Q: The target is the chaperone NapD from Simiduia.

Target sequence: MATSRIEPAHHIASLVIQFKAEHRTALHHFIDNFTGAEIGVEENSKMVILITSESQQTIVDFIDQVQLRTGVLSANLVYHFSEAETSTQGAQHETA

Starting nanobody binder: QVQLVESGGGLVQAGGSLRLSCAASGFTFGFYVMHWYRQAPGKEREWVAAITSLKGYTHYADSVKGRFTISRDNAKNTVYLQMNSLKPEDTAVYYCNVILVNIYGEMNSYWGQGTQVTVSS

This is the structural model for those sequences.
């Protein structure tokens, strides 16, 4: 445990993914196995993805990984709630 | 039309418990994260807890972790907040909140009217 203070951040994000229908099953497997990710509404080869985590980096990593998958045409962040990063006093914001 | 109605607030002594409910209608309840927020007099509204839709992951503000439990009953379109070991600092109006996001990338935020929780020493 380093000397730095670690305060959990809470991040909740929604993305819309557009994808080619023939890659739907593989995309579902990827998302189902990504901790914190859930598939919500899905229609017309678009799906709304909910991601929750204690780290903003997890959301960035999901977007980076899913954008590179075969058959994903776009992945757009629509909404991002964050219980702000904590700095030196337990404040809402923390610098990396 | 989206509607969120909170209930279960009241006056309770420190150390006591209350269970809040939020009845939801006008949307497919099981697809969305449900949130609880609270606002004490003279303070900004603060996030309290969230529960995800299908996998049921829960998240809590540090100030309530270990004392509050969020849950949902998708068959009843209801989210709950079980509040134990209440402190005077928990005195606030508690609000239920949902963010709806559709496949076209449109988002809308909806709030209930709130329910008052008062914790006396």
């Amino acid at each position: 445990m380093a000397t730095s203070r670690i305060e959990p951040a809470h991040h909740i994000a929604s993305l819309v993914i557009q994808f080619k229908a023939e890659h739907r099953t593989a995309l579902h497997h990827f998302i189902d196995n990504f901790t914190g990710a859930e598939i919500g509404v899905e229609e017309n080869s678009k799906m709304v993805i909910l991601i929750t985590s204690e780290s903003q980096q997890t959301i960035v990593d999901f977007i980076d990984q899913v954008q590179l998958r075969t058959g994903v045409l776009s992945a757009n962040l629509v909404y991002h709630f964050s219980e702000a990063e904590t700095s030196t006093q337990g404040a809402q914001h923390e610098t990396a | 039309q989206v509607q969120l109605v909170e209930s279960g607030g009241g006056l309770v002594q420190a150390g006591g418990s209350l269970r809040l409910s939020c009845a939801a209608s006008g949307f497919t309840f099981g697809f969305y994260v449900m949130h609880w927020y609270r606002q004490a007099p003279g303070k900004e509204r603060e996030w309290v807890a969230a529960i995800t839709s299908l996998k049921g992951y829960t998240h809590y503000a540090d100030s309530v972790k270990g004392r509050f439990t969020i849950s949902r009953d998708n068959a009843k379109n209801t989210v709950y907040l079980q509040m134990n070991s209440l402190k005077p600092e928990d005195t606030a109006v508690y609000y239920c909140n949902v963010i709806l996001v559709n496949i076209y990338g449109e988002m809308n935020s909806y709030w209930g009217q709130g329910t008052q929780v008062t914790v006396s020493s």

A: Every structure and outcome here is a computed prediction, and none has been measured.

Q: The first round is F31V, where the binder's Phe31 in CDR1 rests against target Val41. Weaker or stronger?

A: Neither, as predicted, so the starting design remains the baseline, the best so far. Val31 leans on target Gly40 instead, which suggests the ring is dispensable.

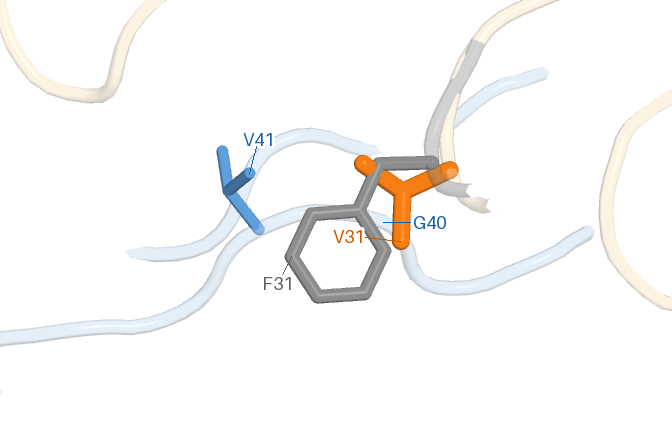
F31V near target Gly40 and Val41, with the old side chain gray, the new one orange and target residues blue. The close-ups each come from a single predicted structure, whose polar contacts are dashed; the text counts only contacts that most of the models share.

Q: The binder's Ile103, in CDR3, lies against target Val41, Glu43 and Lys46. Is I103T a stronger binder, a weaker binder or no change?

A: A weaker binder in the model, and the swap is dropped. Thr103 keeps those neighbors and adds a hydrogen bond to Glu43, which apparently cannot make up for the smaller nonpolar surface.

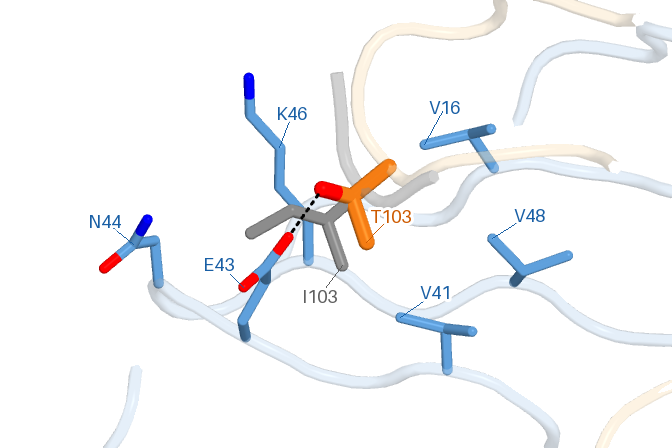
I103T among target Val41, Glu43 and Lys46.

Q: Binder Phe31 touches target Val41, and Met107 in CDR3 touches target Tyr79. Is F31V+M107S a good or bad idea for binding?

A: A good idea: predicted affinity rises, and this becomes the baseline. Val31 only grazes target Gly40 and Val41, Ser107 grazes Val78, and binder His35 gains contact with target Phe81. Since F31V alone is neutral, the gain probably comes from M107S, at least alongside Val31.

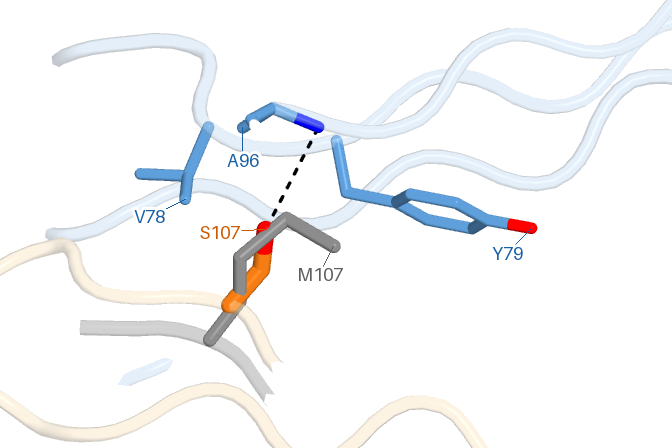
M107S near target Val78 and Tyr79.

Q: Binder Ser107 just reaches target Val78. Would you estimate that S107G strengthens, weakens or preserves binding?

A: Weakens, by this estimate, so serine stays. Gly107 brushes target Thr95, and binder His35 loses its contact with target Phe81. Glycine may leave the loop too flexible.

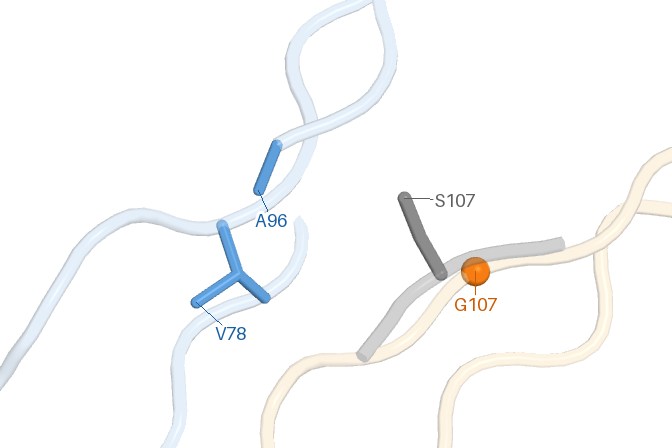
S107G near target Val78 and Ala96.

Q: Binder Tyr32, in CDR1, hardly meets target Val41. Is the binder weaker or stronger with Y32V?

A: Stronger, the model says, and the swap joins the baseline. Val32 settles against target Leu50. Binder His35 gains a hydrogen bond to target Tyr79, binder Tyr57 gains one to the backbone of target Gly36, and binder His59 meets target Ile12. A compact nonpolar side chain may seat the binder better on the target's strands.

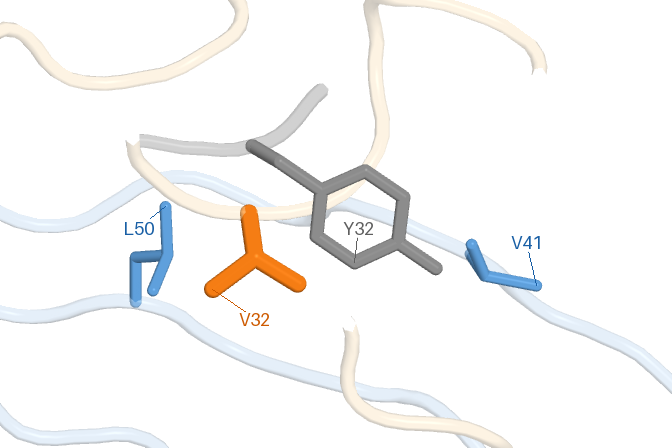
Y32V near target Val41 and Leu50.

Q: Binder His35, in CDR1, now hydrogen-bonds to target Tyr79 and lies against Phe81. Where does H35N belong: stronger, weaker or unchanged?

A: With the weaker binders, by prediction, so histidine stays. Asn35 makes no lasting target contact, and binder Ser53 loses its backbone hydrogen bond to target Glu38. Asparagine is probably too small to replace the ring beside those aromatic residues.

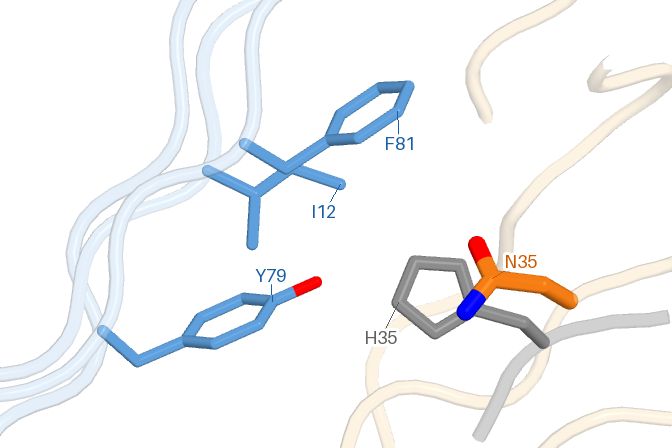
H35N near target Ile12, Tyr79 and Phe81.

Q: Binder Ser107 lightly touches target Val78 and Tyr79. S107R: good idea or bad?

A: Neither, really. Predicted binding holds steady, and so does the baseline. Arg107 rests on target Tyr79, so there seems to be room for a long side chain but little reward.

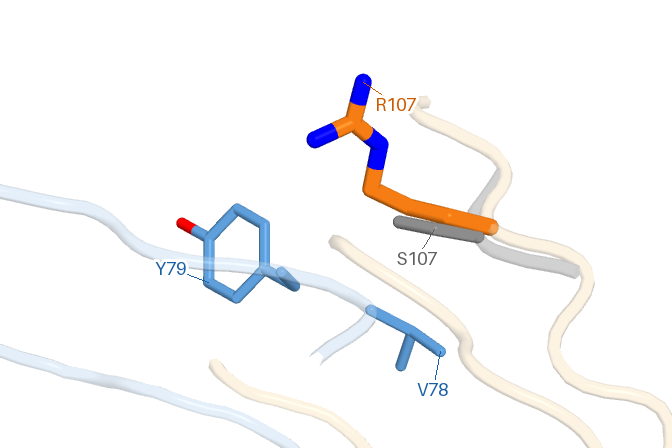
S107R beside target Val78 and Tyr79.

Q: Binder Ser53, in CDR2, hydrogen-bonds to target Glu38 through both backbone and side chain, while Gly105 in CDR3 skims target Val16 and Val78. What is your estimate for S53A+G105S?

A: It is expected to weaken binding, and neither swap is kept. Ala53 loses both bonds, while Ser105 skims the same residues as before. Binder His35 also loses its bond to target Tyr79. The missing bonds could explain the drop, but neither swap can be blamed alone.

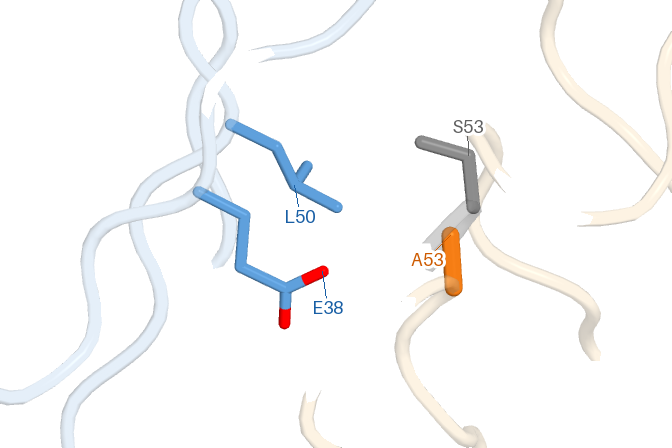
S53A near target Glu38 and Leu50.

Q: Binder Val32 sits on target Leu50, and binder Ile103 on target Val41, Glu43 and Lys46. Weaker or stronger with V32N+I103R?

A: Weaker in the prediction, so the baseline stands. Asn32 scarcely reaches Leu50, and Arg103 forms a salt bridge with Glu43 but gives up Val41 and Lys46. Both swaps put polar groups where nonpolar ones made contact, and either could be responsible.

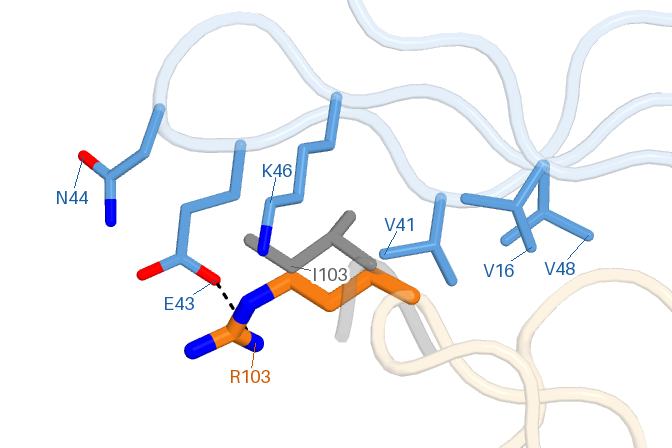
I103R among target Val41, Glu43 and Lys46.

Q: Back at binder Ser107, on the fringe of target Val78 and Tyr79, would you class S107A as stronger, weaker or no change?

A: No change in computed binding, and serine stays. Ala107 makes contact with target Tyr79. The serine hydroxyl appears unnecessary.

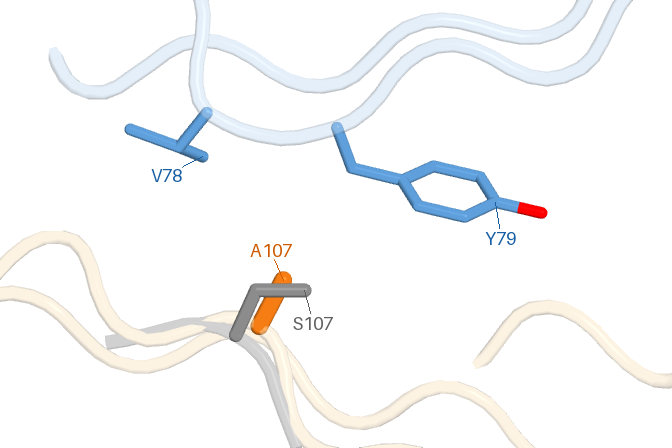
S107A beside target Val78 and Tyr79.

Q: S107P replaces that same lightly engaged serine. Good or bad for binding?

A: Bad; predicted binding drops, and the swap is discarded. Pro107 also meets target Tyr79, but binder Ser53 loses its backbone bond to target Glu38. With glycine and proline both unfavorable, backbone geometry may matter more here than touching Tyr79.

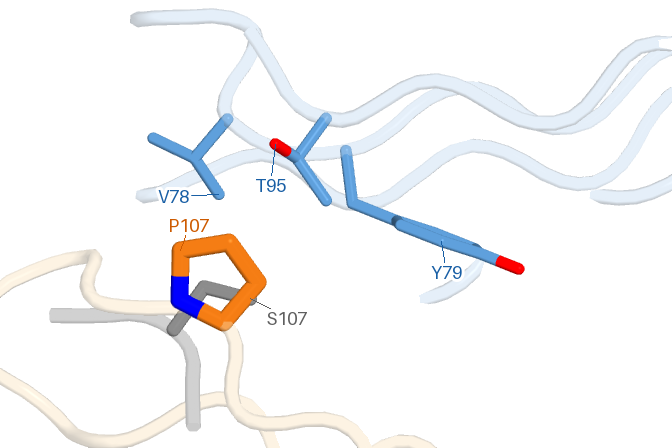
S107P near target Val78, Tyr79 and Thr95.

Q: Binder Val31 brushes target Gly40, Val41 and Leu50, and Val101 in CDR3 presses on target Ser14 and Val48. Does V31A+V101I strengthen, weaken or preserve binding?

A: Preserves it, by this estimate, and the baseline is unchanged. Ala31 fits against Gly40 and Leu50, while Ile101 keeps its partners and adds target Tyr79. These modest size changes seem tolerated, though their effects could cancel.

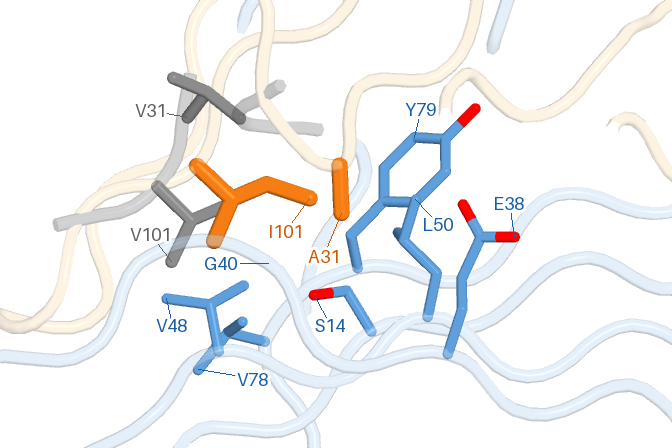
V31A+V101I with target Ser14, Gly40, Val48, Leu50 and Tyr79.

Q: Binder Val33, in CDR1, contacts target Ile12 and Tyr79. Is V33A weaker or stronger?

A: Neither, as modelled, so valine stays. Ala33 only grazes target Ile12, Leu50 and Tyr79. CDR2 loses some hydrogen bonds to target Glu38 and Asp32, while binder Val31 and Thr52 gain contact with target Glu38 and Ile12, respectively. The gains may offset the losses.

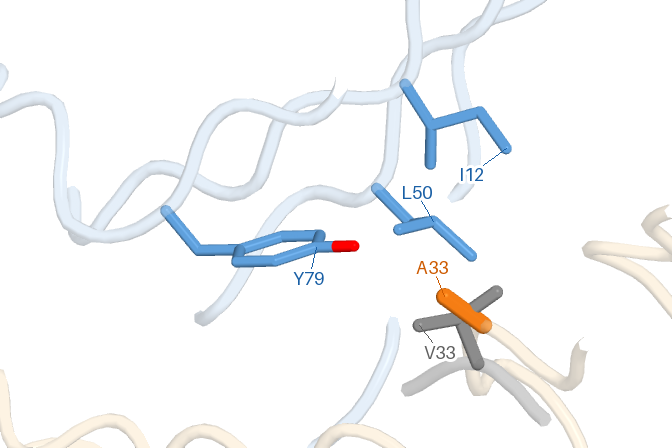
V33A near target Ile12, Leu50 and Tyr79.

Q: Binder Ile99, in CDR3, leans on target Tyr79. Which bin for I99F: stronger, weaker or no change?

A: Weaker, by prediction, and isoleucine stays. Phe99 still leans on Tyr79, so the contacts do not explain the drop.

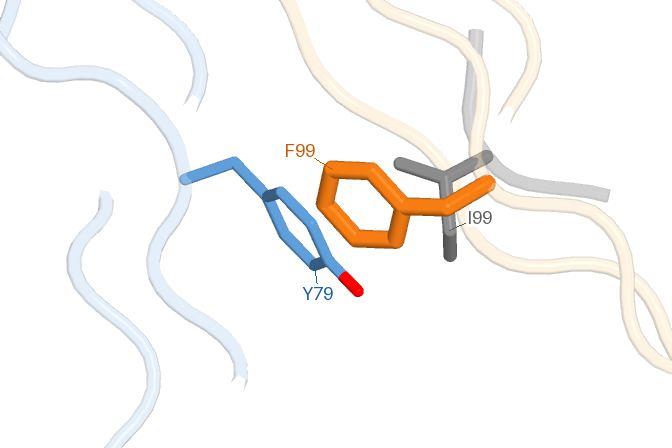
I99F beside target Tyr79.

Q: Binder Ser53 holds target Glu38 through backbone and side-chain hydrogen bonds. Is S53E a good idea or a bad one?

A: A good one: computed affinity rises, making this the new baseline. Glu53 keeps only the backbone bond, so the serine's side-chain bond appears expendable. The contacts offer no reason for the gain, which comes despite a negative charge near Glu38.

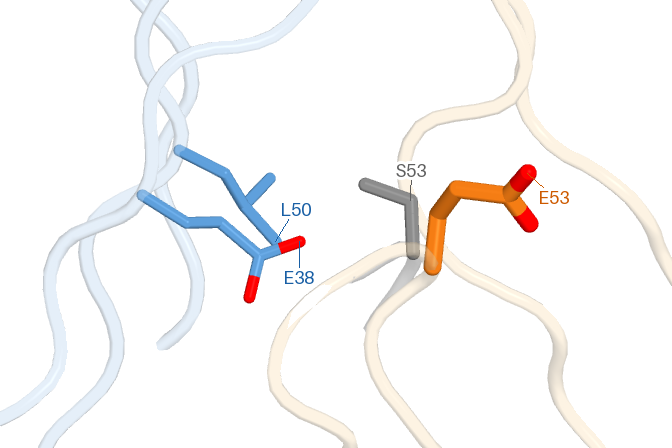
S53E near target Glu38 and Leu50.

Q: Binder Glu53 and Lys55 both bond to target Glu38 through their backbones. Lys55 also lies against it and hydrogen-bonds to the backbones of target Asp32 and Ala37. Your best estimate for E53H+K55Y?

A: Binding is predicted to be preserved, and the baseline stays. His53 hardly touches Glu38, while Tyr55 keeps its Glu38 contacts but loses Asp32 and Ala37. Binder Asp62 also comes close to the like-charged target Glu83. The contacts leave it unclear why this costs so little.

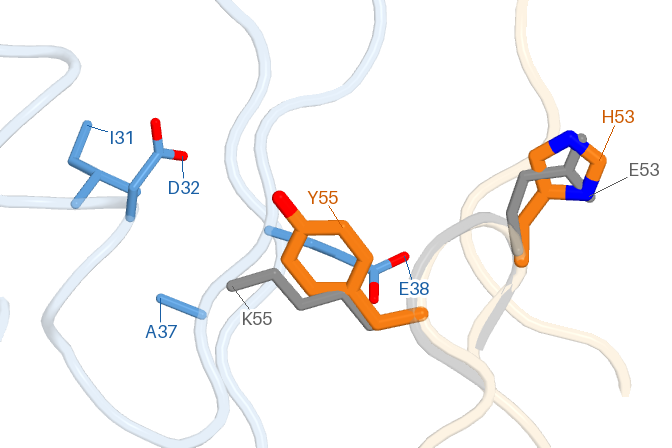
E53H+K55Y near target Asp32, Ala37 and Glu38.

Q: Binder Asn102, in CDR3, has only glancing contact with target Val16 and Val48. Weaker or stronger with N102L?

A: Weaker in the model, so asparagine stays. Leu102 engages them no better. Binder Val31 gains contacts, but binder Val32 and Val33 come off target Leu50 and Tyr79, and binder Glu53 loses its bond to target Glu38. The swap may shift how the loops sit.

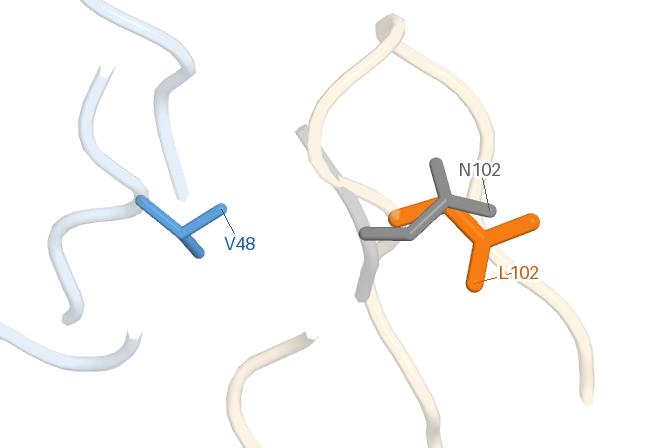
N102L near target Val48.

Q: Binder Ile103 still rests on target Val41, Glu43 and Lys46. Is I103R alone a stronger binder, a weaker one or no change?

A: A far weaker binder, by prediction, and it is not kept. The model cannot place this variant reliably, so there are no new contacts to describe. Together with I103T, this suggests the site prefers a nonpolar side chain despite its charged neighbors.

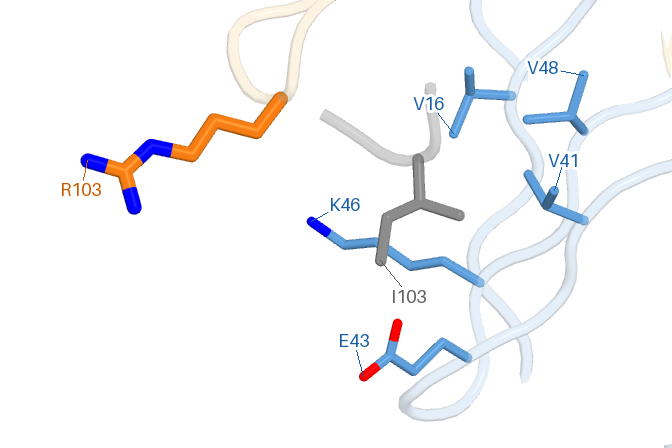
I103R laid onto the earlier design's pose, near target Val41, Glu43 and Lys46.

Q: Which design is best overall?

A: The one carrying F31V+Y32V+S53E+M107S. It is predicted to bind far better than the start, with a confidently modelled interface.

Final sequence: QVQLVESGGGLVQAGGSLRLSCAASGFTFGVVVMHWYRQAPGKEREWVAAITELKGYTHYADSVKGRFTISRDNAKNTVYLQMNSLKPEDTAVYYCNVILVNIYGESNSYWGQGTQVTVSS

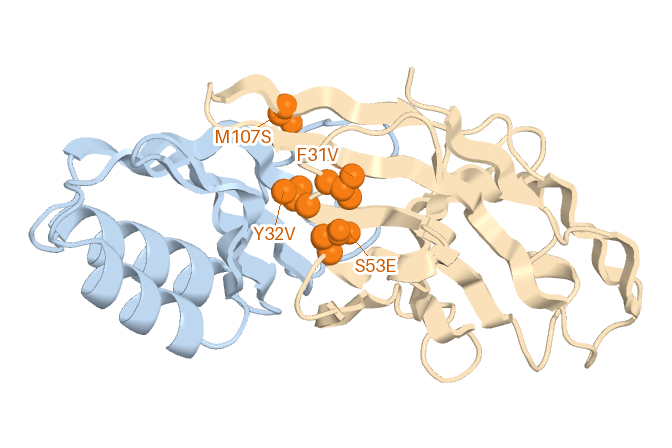
The final complex, with the target pale blue, the binder pale orange and side chains that differ from the start as orange spheres.

Q: What does this target want from a binder?

A: The predictions favor compact nonpolar side chains against its strands: binder Val32 on target Leu50, binder Ile99 on target Tyr79, and binder Ile103 across target Val41, Glu43 and Lys46. They also favor binder His35 beside target Tyr79 and Phe81.

Binder residues 52 to 55 surround target Glu38 with hydrogen bonds, mostly from the backbone, and glutamate does better than serine at 53. Binder Trp47, His59 and Tyr60 hold target His10, though no swap tests them.

Binder position 107 accepts serine, alanine or arginine, and positions 31, 33 and 101 show some latitude. The predictions argue against glycine or proline at 107, asparagine at 35, phenylalanine at 99, leucine at 102, and threonine or especially arginine at 103.